Engineer: The target is a PRC-barrel domain protein from Bacillota.

Target sequence: MMNAVNLTDVKAVKSYYLHKLDGNMQGKYSIYIGKKSGIRLIIIPLNREYEQWEEKNFDIICLNTQIVEIQEVSKHYE

Starting binder: DEIKIDAKDVDEIFKEISKNIPGLKVYGVFPGDPNSHFFKFIIEVPSPEKIAKALMELIPKLQELVEKLEENN

The two are predicted to dock like this:
Amino acid sequence: MMNAVNLTDVKAVKSYYLHKLDGNMQGKYSIYIGKKSGIRLIIIPLNREYEQWEEKNFDIICLNTQIVEIQEVSKHYE
Amino acid sequence: DEIKIDAKDVDEIFKEISKNIPGLKVYGVFPGDPNSHFFKFIIEVPSPEKIAKALMELIPKLQELVEKLEENN
Repeated sequence: MMNAVNLTDVKAVKSYYLHKLDGNMQGKYSIYIGKKSGIRLIIIPLNREYEQWEEKNFDIICLNTQIVEIQEVSKHYE
Repeated sequence: DEIKIDAKDVDEIFKEISKNIPGLKVYGVFPGDPNSHFFKFIIEVPSPEKIAKALMELIPKLQELVEKLEENN
């Protein structure tokens, strides 16, 4: 049995500095993996069609998410 | 300021994680944007609770990898 319940447990880990992105990046999340270099992971919860959820309630998304897309960004996306 | 993450190192991390998460599927797709030094991959798990387990194993290992690169130039 895993210790984690779903994606919300990742948000609870403060050392990851997970934060929600706004605007054009709504529905996506950022986690630092290199504080000095500024390298980040962009984490995108996906539905079964490999698309962003239309659902807006984060808790519901987390309960149902089995697929995440991860992008590494060594500098800001433009 | 140009730290490059070797795809081989990421592949090794996923091999280790797969031992702890049966049914984990990972596929890497590297975008064609050379200015970002980034990779793209998708993690798929058989149940939602395993997403958190996968990320909680992946993120610290990636952080450790990058921290070593930052310290070693």

All structures and effects on binding here are computed, with nothing measured in a laboratory.

The first step changes binder Asn35 to Asp. What happens?

Analyst: Asn35 sits in a loop with no steady contact with the target. The substitution is predicted to be neutral, so the starting design remains the current lead. Asp makes no lasting contact either, which probably explains why the added charge matters little.

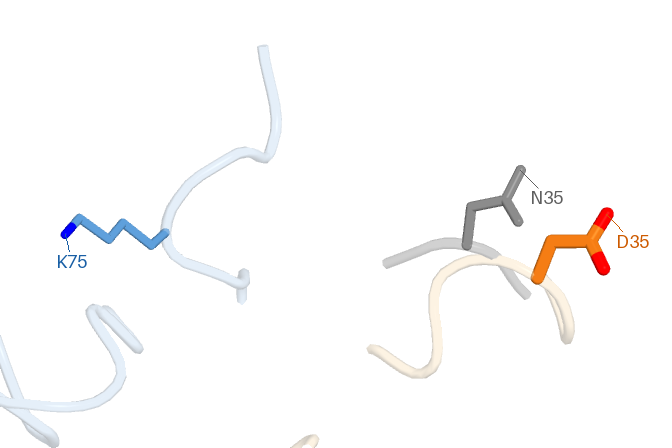
Binder Asn35 to Asp with target Lys75, showing the old side chain in gray, the new one in orange and the target residue in blue. Throughout, dashed lines are the polar contacts of just the one model drawn; the discussion ignores those that don't recur across predictions.

Engineer: What about Ile51 to Val, in the binder's second helix?

Analyst: Ile51 rests against target Leu7, Gln66 and Val68. Predicted affinity is about the same, and Ile stays. Val reaches the same residues, suggesting that the extra methyl group is dispensable.

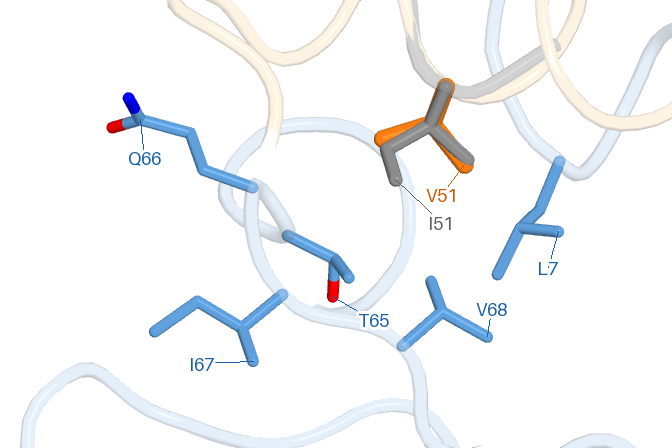
Binder Ile51 to Val, with target Leu7, Gln66 and Val68.

Engineer: And binder Phe39 to Tyr?

Analyst: This loop residue lies against target Glu72, and their backbones share a hydrogen bond. Predicted affinity holds steady, so Phe stays. Tyr preserves both interactions, and its hydroxyl finds no new partner.

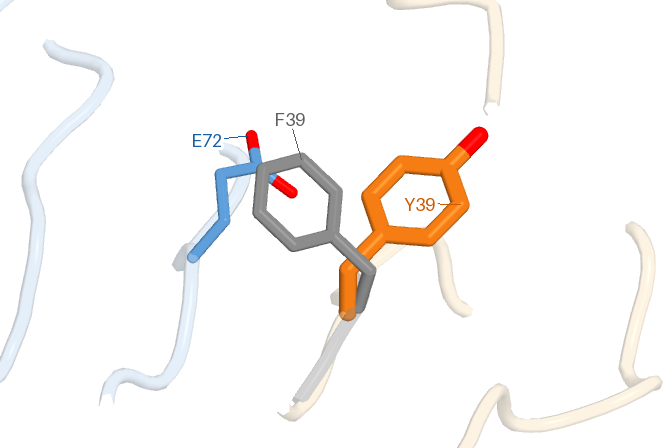
Binder Phe39 to Tyr, with target Glu72.

Engineer: How does Phe39 to Val compare?

Analyst: That removes the ring that touches target Glu72. It is also predicted to be neutral and is not carried forward. Val loses the packing but retains the backbone hydrogen bond, so the ring seems to add little in this design.

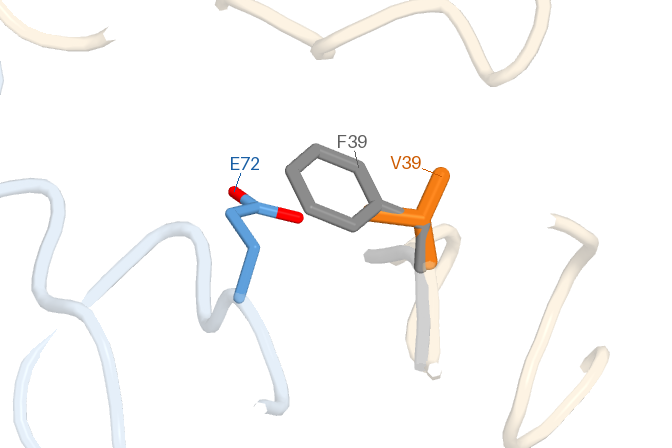
Binder Phe39 to Val, with target Glu72.

Engineer: What does Val45 to Leu do, in the loop after the binder's second strand?

Analyst: Val45 touches target Gln66 and hydrogen-bonds to it through the backbone. Predicted affinity rises, and this becomes the current lead. Leu keeps the hydrogen bonds but loses the packing against Gln66. Elsewhere, binder Pro48 now meets target Thr65, and binder Leu55 meets target Ile70. Leu branches farther from the backbone than Val, which may let the loop and the following helix settle better.

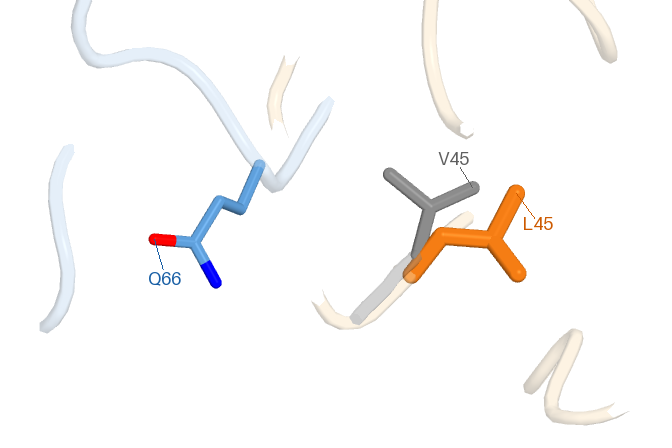
Binder Val45 to Leu, with target Gln66.

Engineer: With Leu45 in place, what about binder Lys40 to Val?

Analyst: Lys40, on the second strand, contacts target Glu69 and Gln71 and forms a salt bridge with Glu69. There is no clear predicted change, so Lys stays. Val touches both residues without the salt bridge, and binder Leu45 loses a hydrogen bond to target Gln66. The charge pair appears optional, though Val's liking for strands could offset its loss.

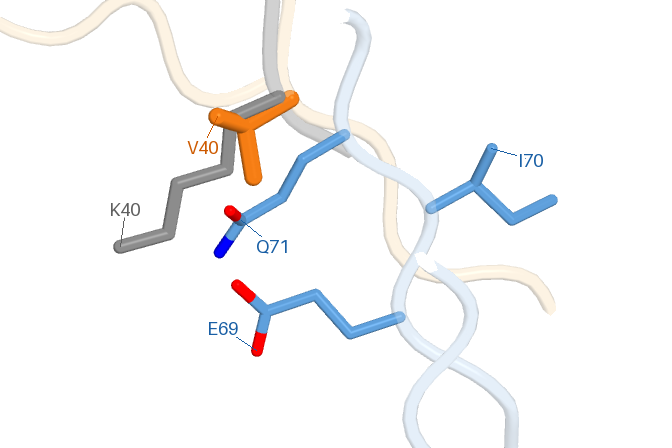
Binder Lys40 to Val, with target Glu69, Ile70 and Gln71.

Engineer: How does Pro60 to Glu fare, in the binder's second helix?

Analyst: In the current lead, Pro60 only grazes target Tyr16. The result is a predicted gain, and Glu60 is carried forward with Leu45. Glu hydrogen-bonds to Tyr16, while binder Ile5 and Phe39 pick up target Val73. Some contacts go, including the salt bridge from binder Lys40. The new hydrogen bond may help, as may removing a proline from a helix, and this step cannot separate the two.

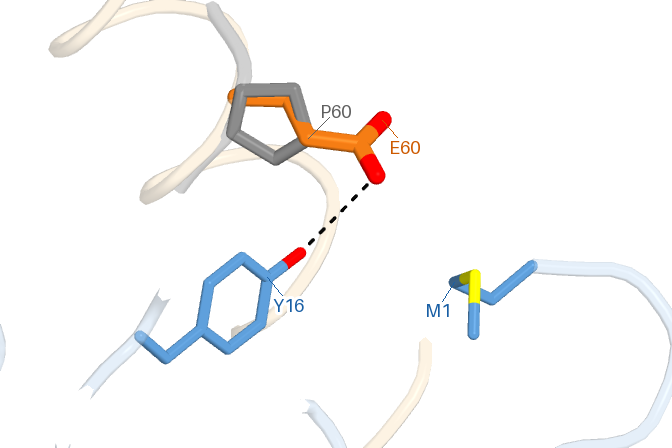
Binder Pro60 to Glu, with target Met1 and Tyr16.

Engineer: And Leu62 to Lys, on the same helix?

Analyst: Leu62 nestles against target Ile33, Leu41 and Val73. Predicted affinity falls sharply, so Leu stays. The variant cannot be placed reliably on the target, leaving its contacts unknown. The likely cause is the cost of bringing a charge into a hydrophobic patch.

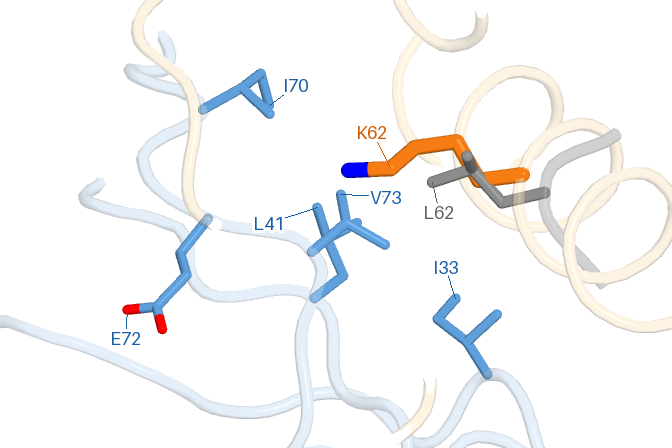
Binder Leu62 to Lys, overlaid on the earlier design's pose, with target Ile33, Leu41 and Val73.

Engineer: What happens with binder Leu45 to Val, now that Glu60 is present?

Analyst: Leu45 holds target Gln66 through backbone hydrogen bonds. The reversal is predicted to be deleterious, and Leu is kept. Val retains those bonds and regains its packing against Gln66, but binder Ile5 and Phe39 lose target Val73, and binder Ile42 loses target Leu46. Leu is favored with either Pro60 or Glu60, plausibly for how it positions the rest of the binder.

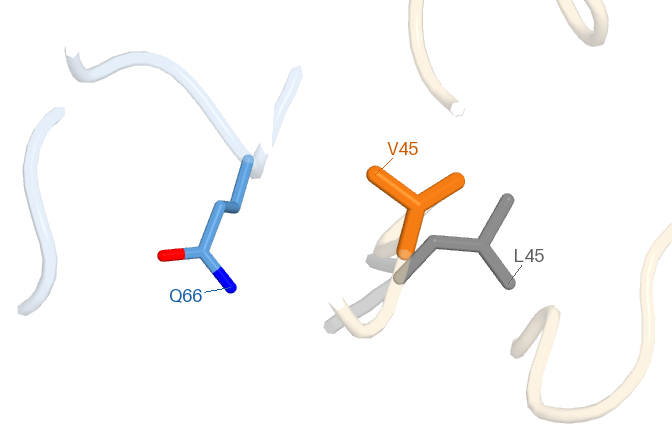
Binder Leu45 to Val, with target Gln66.

Engineer: What about Tyr27 to Arg, on the binder's first strand?

Analyst: Tyr27 just brushes target Tyr50. Predicted affinity hardly moves, and the current lead stands. Arg makes equally marginal contact, so this position probably contributes little directly.

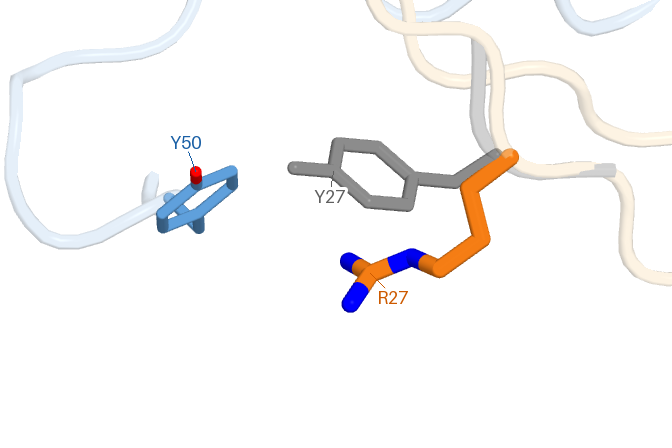
Binder Tyr27 to Arg, with target Tyr50.

Engineer: And Ile42 to Arg, on the binder's second strand?

Analyst: Ile42 lies against target Leu46, Tyr50 and Glu69. This is predicted to be neutral, so Ile stays. Arg keeps Leu46 and Tyr50 and trades Glu69 for Ile67, forming no salt bridge. Its long hydrocarbon stem may stand in for Ile.

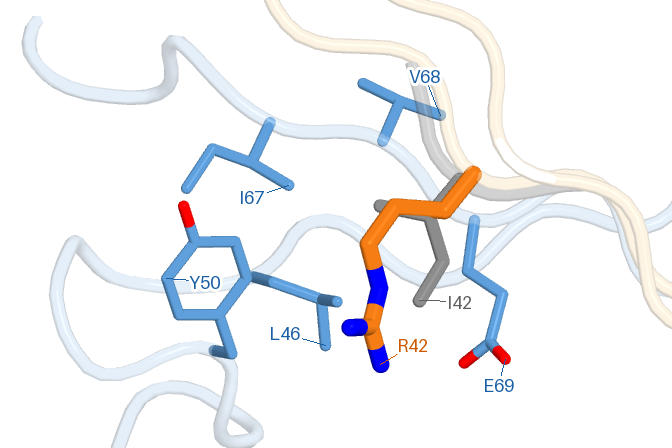
Binder Ile42 to Arg, with target Leu46, Tyr50, Ile67 and Glu69.

Engineer: What does binder Pro46 to Ser do?

Analyst: Pro46 is a loop residue whose backbone hydrogen-bonds to target Gln66. Neither a gain nor a loss is predicted, and Pro remains. Ser makes the same bond, which presumably does not depend on the proline ring.

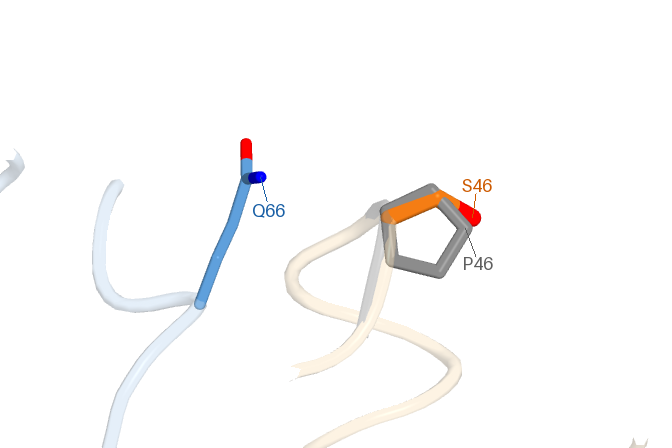
Binder Pro46 to Ser, with target Gln66.

Engineer: And next door, Ser47 to Thr?

Analyst: Ser47 has only glancing contact with target Gln66. Predicted affinity is much the same, so Ser is retained. Thr also just skims Gln66, and its added methyl apparently finds little to touch.

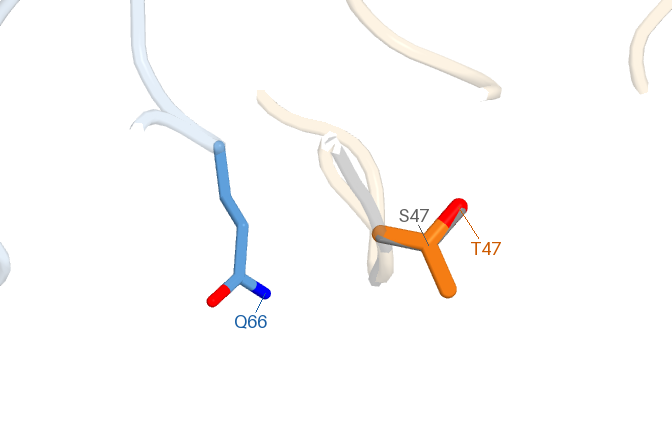
Binder Ser47 to Thr, with target Gln66.

Engineer: How about Glu49 to Gln, early in the binder's second helix?

Analyst: Glu49 touches target Val5, with a hydrogen bond between their backbones. The predicted effect is neutral, leaving the current lead unchanged. Gln keeps both interactions, so the negative charge seems unnecessary.

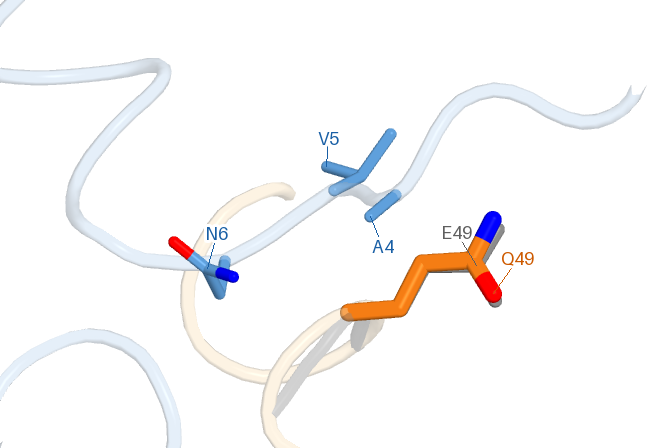
Binder Glu49 to Gln, with target Ala4, Val5 and Asn6.

Engineer: What follows from Leu58 to Phe, farther along that helix?

Analyst: Leu58 contacts target Ile70. Predicted affinity stays level, and Leu is kept. Phe reaches target Leu41 as well, but binder Ile51 loses target Val68, and binder Glu60 loses its hydrogen bond to target Tyr16. These changes may cancel out.

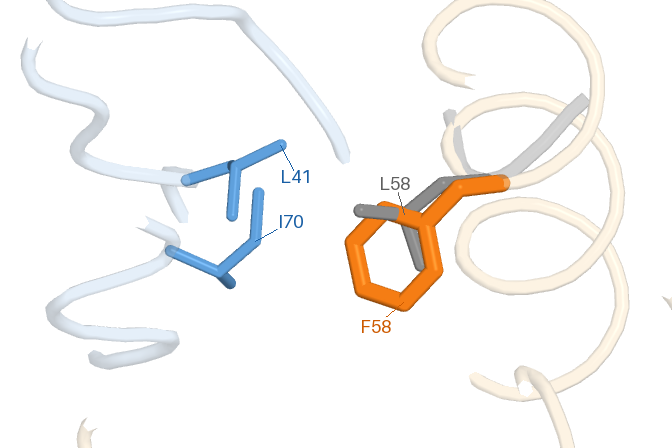
Binder Leu58 to Phe, with target Leu41 and Ile70.

Engineer: And Leu55 to Phe, one turn earlier?

Analyst: Leu55 sits against target Val10 and Ile43. Predicted affinity is lower with Phe, so Leu stays. The ring keeps both contacts and adds target Leu7, Ile31, Leu41 and Ile70, so the contacts alone do not explain the loss. A bulky, rigid ring may crowd this hydrophobic site.

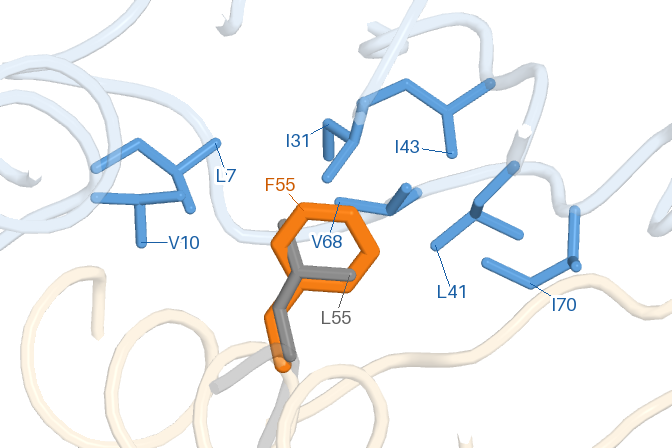
Binder Leu55 to Phe, with target Leu7, Val10, Ile31, Leu41, Ile43 and Ile70.

Engineer: Which design comes out best overall?

Analyst: The one carrying Val45 to Leu and Pro60 to Glu. Its predicted affinity is higher than the starting design's, and its interface is modelled with confidence.

Final binder: DEIKIDAKDVDEIFKEISKNIPGLKVYGVFPGDPNSHFFKFIIELPSPEKIAKALMELIEKLQELVEKLEENN

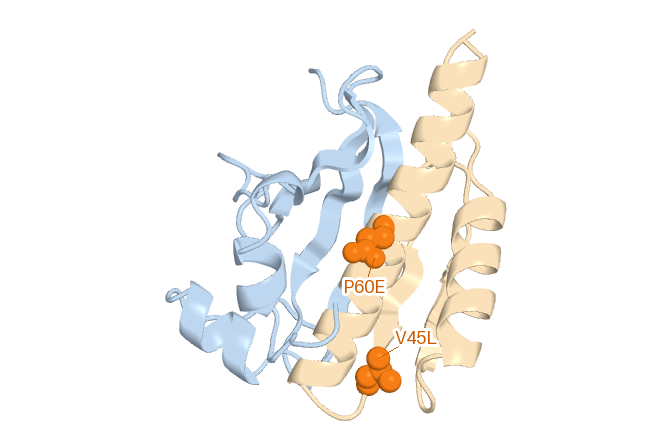
The final complex, with the target in pale blue, the binder in pale orange and the substituted side chains, Leu45 and Glu60, as orange spheres.

Engineer: What does this target want from a binder?

Analyst: The predictions favor a paired strand beside a helix with a hydrophobic face. Binder Phe41, Ile43 and Leu45 bond backbone to backbone with target Ile70, Val68 and Gln66. Leu is preferred to Val at binder position 45, while positions 39, 40, 42, 46 and 47 tolerate the substitutions tried.

On the helix, they favor aliphatic side chains: Ile or Val at 51, Leu at 55 against target Val10 and Ile43, and Leu at 62 against target Ile33, Leu41 and Val73. Position 58 accepts Leu or Phe, and Glu is preferred to Pro at 60, beside target Tyr16. Binder Glu44, Gln63 and Glu70 add hydrogen bonds to target Tyr50, Tyr32 and Ser37, though no step tests them.

The predictions argue against Phe at 55 and, most strongly, a charged residue such as Lys at 62. Extra contacts alone do not ensure higher predicted affinity.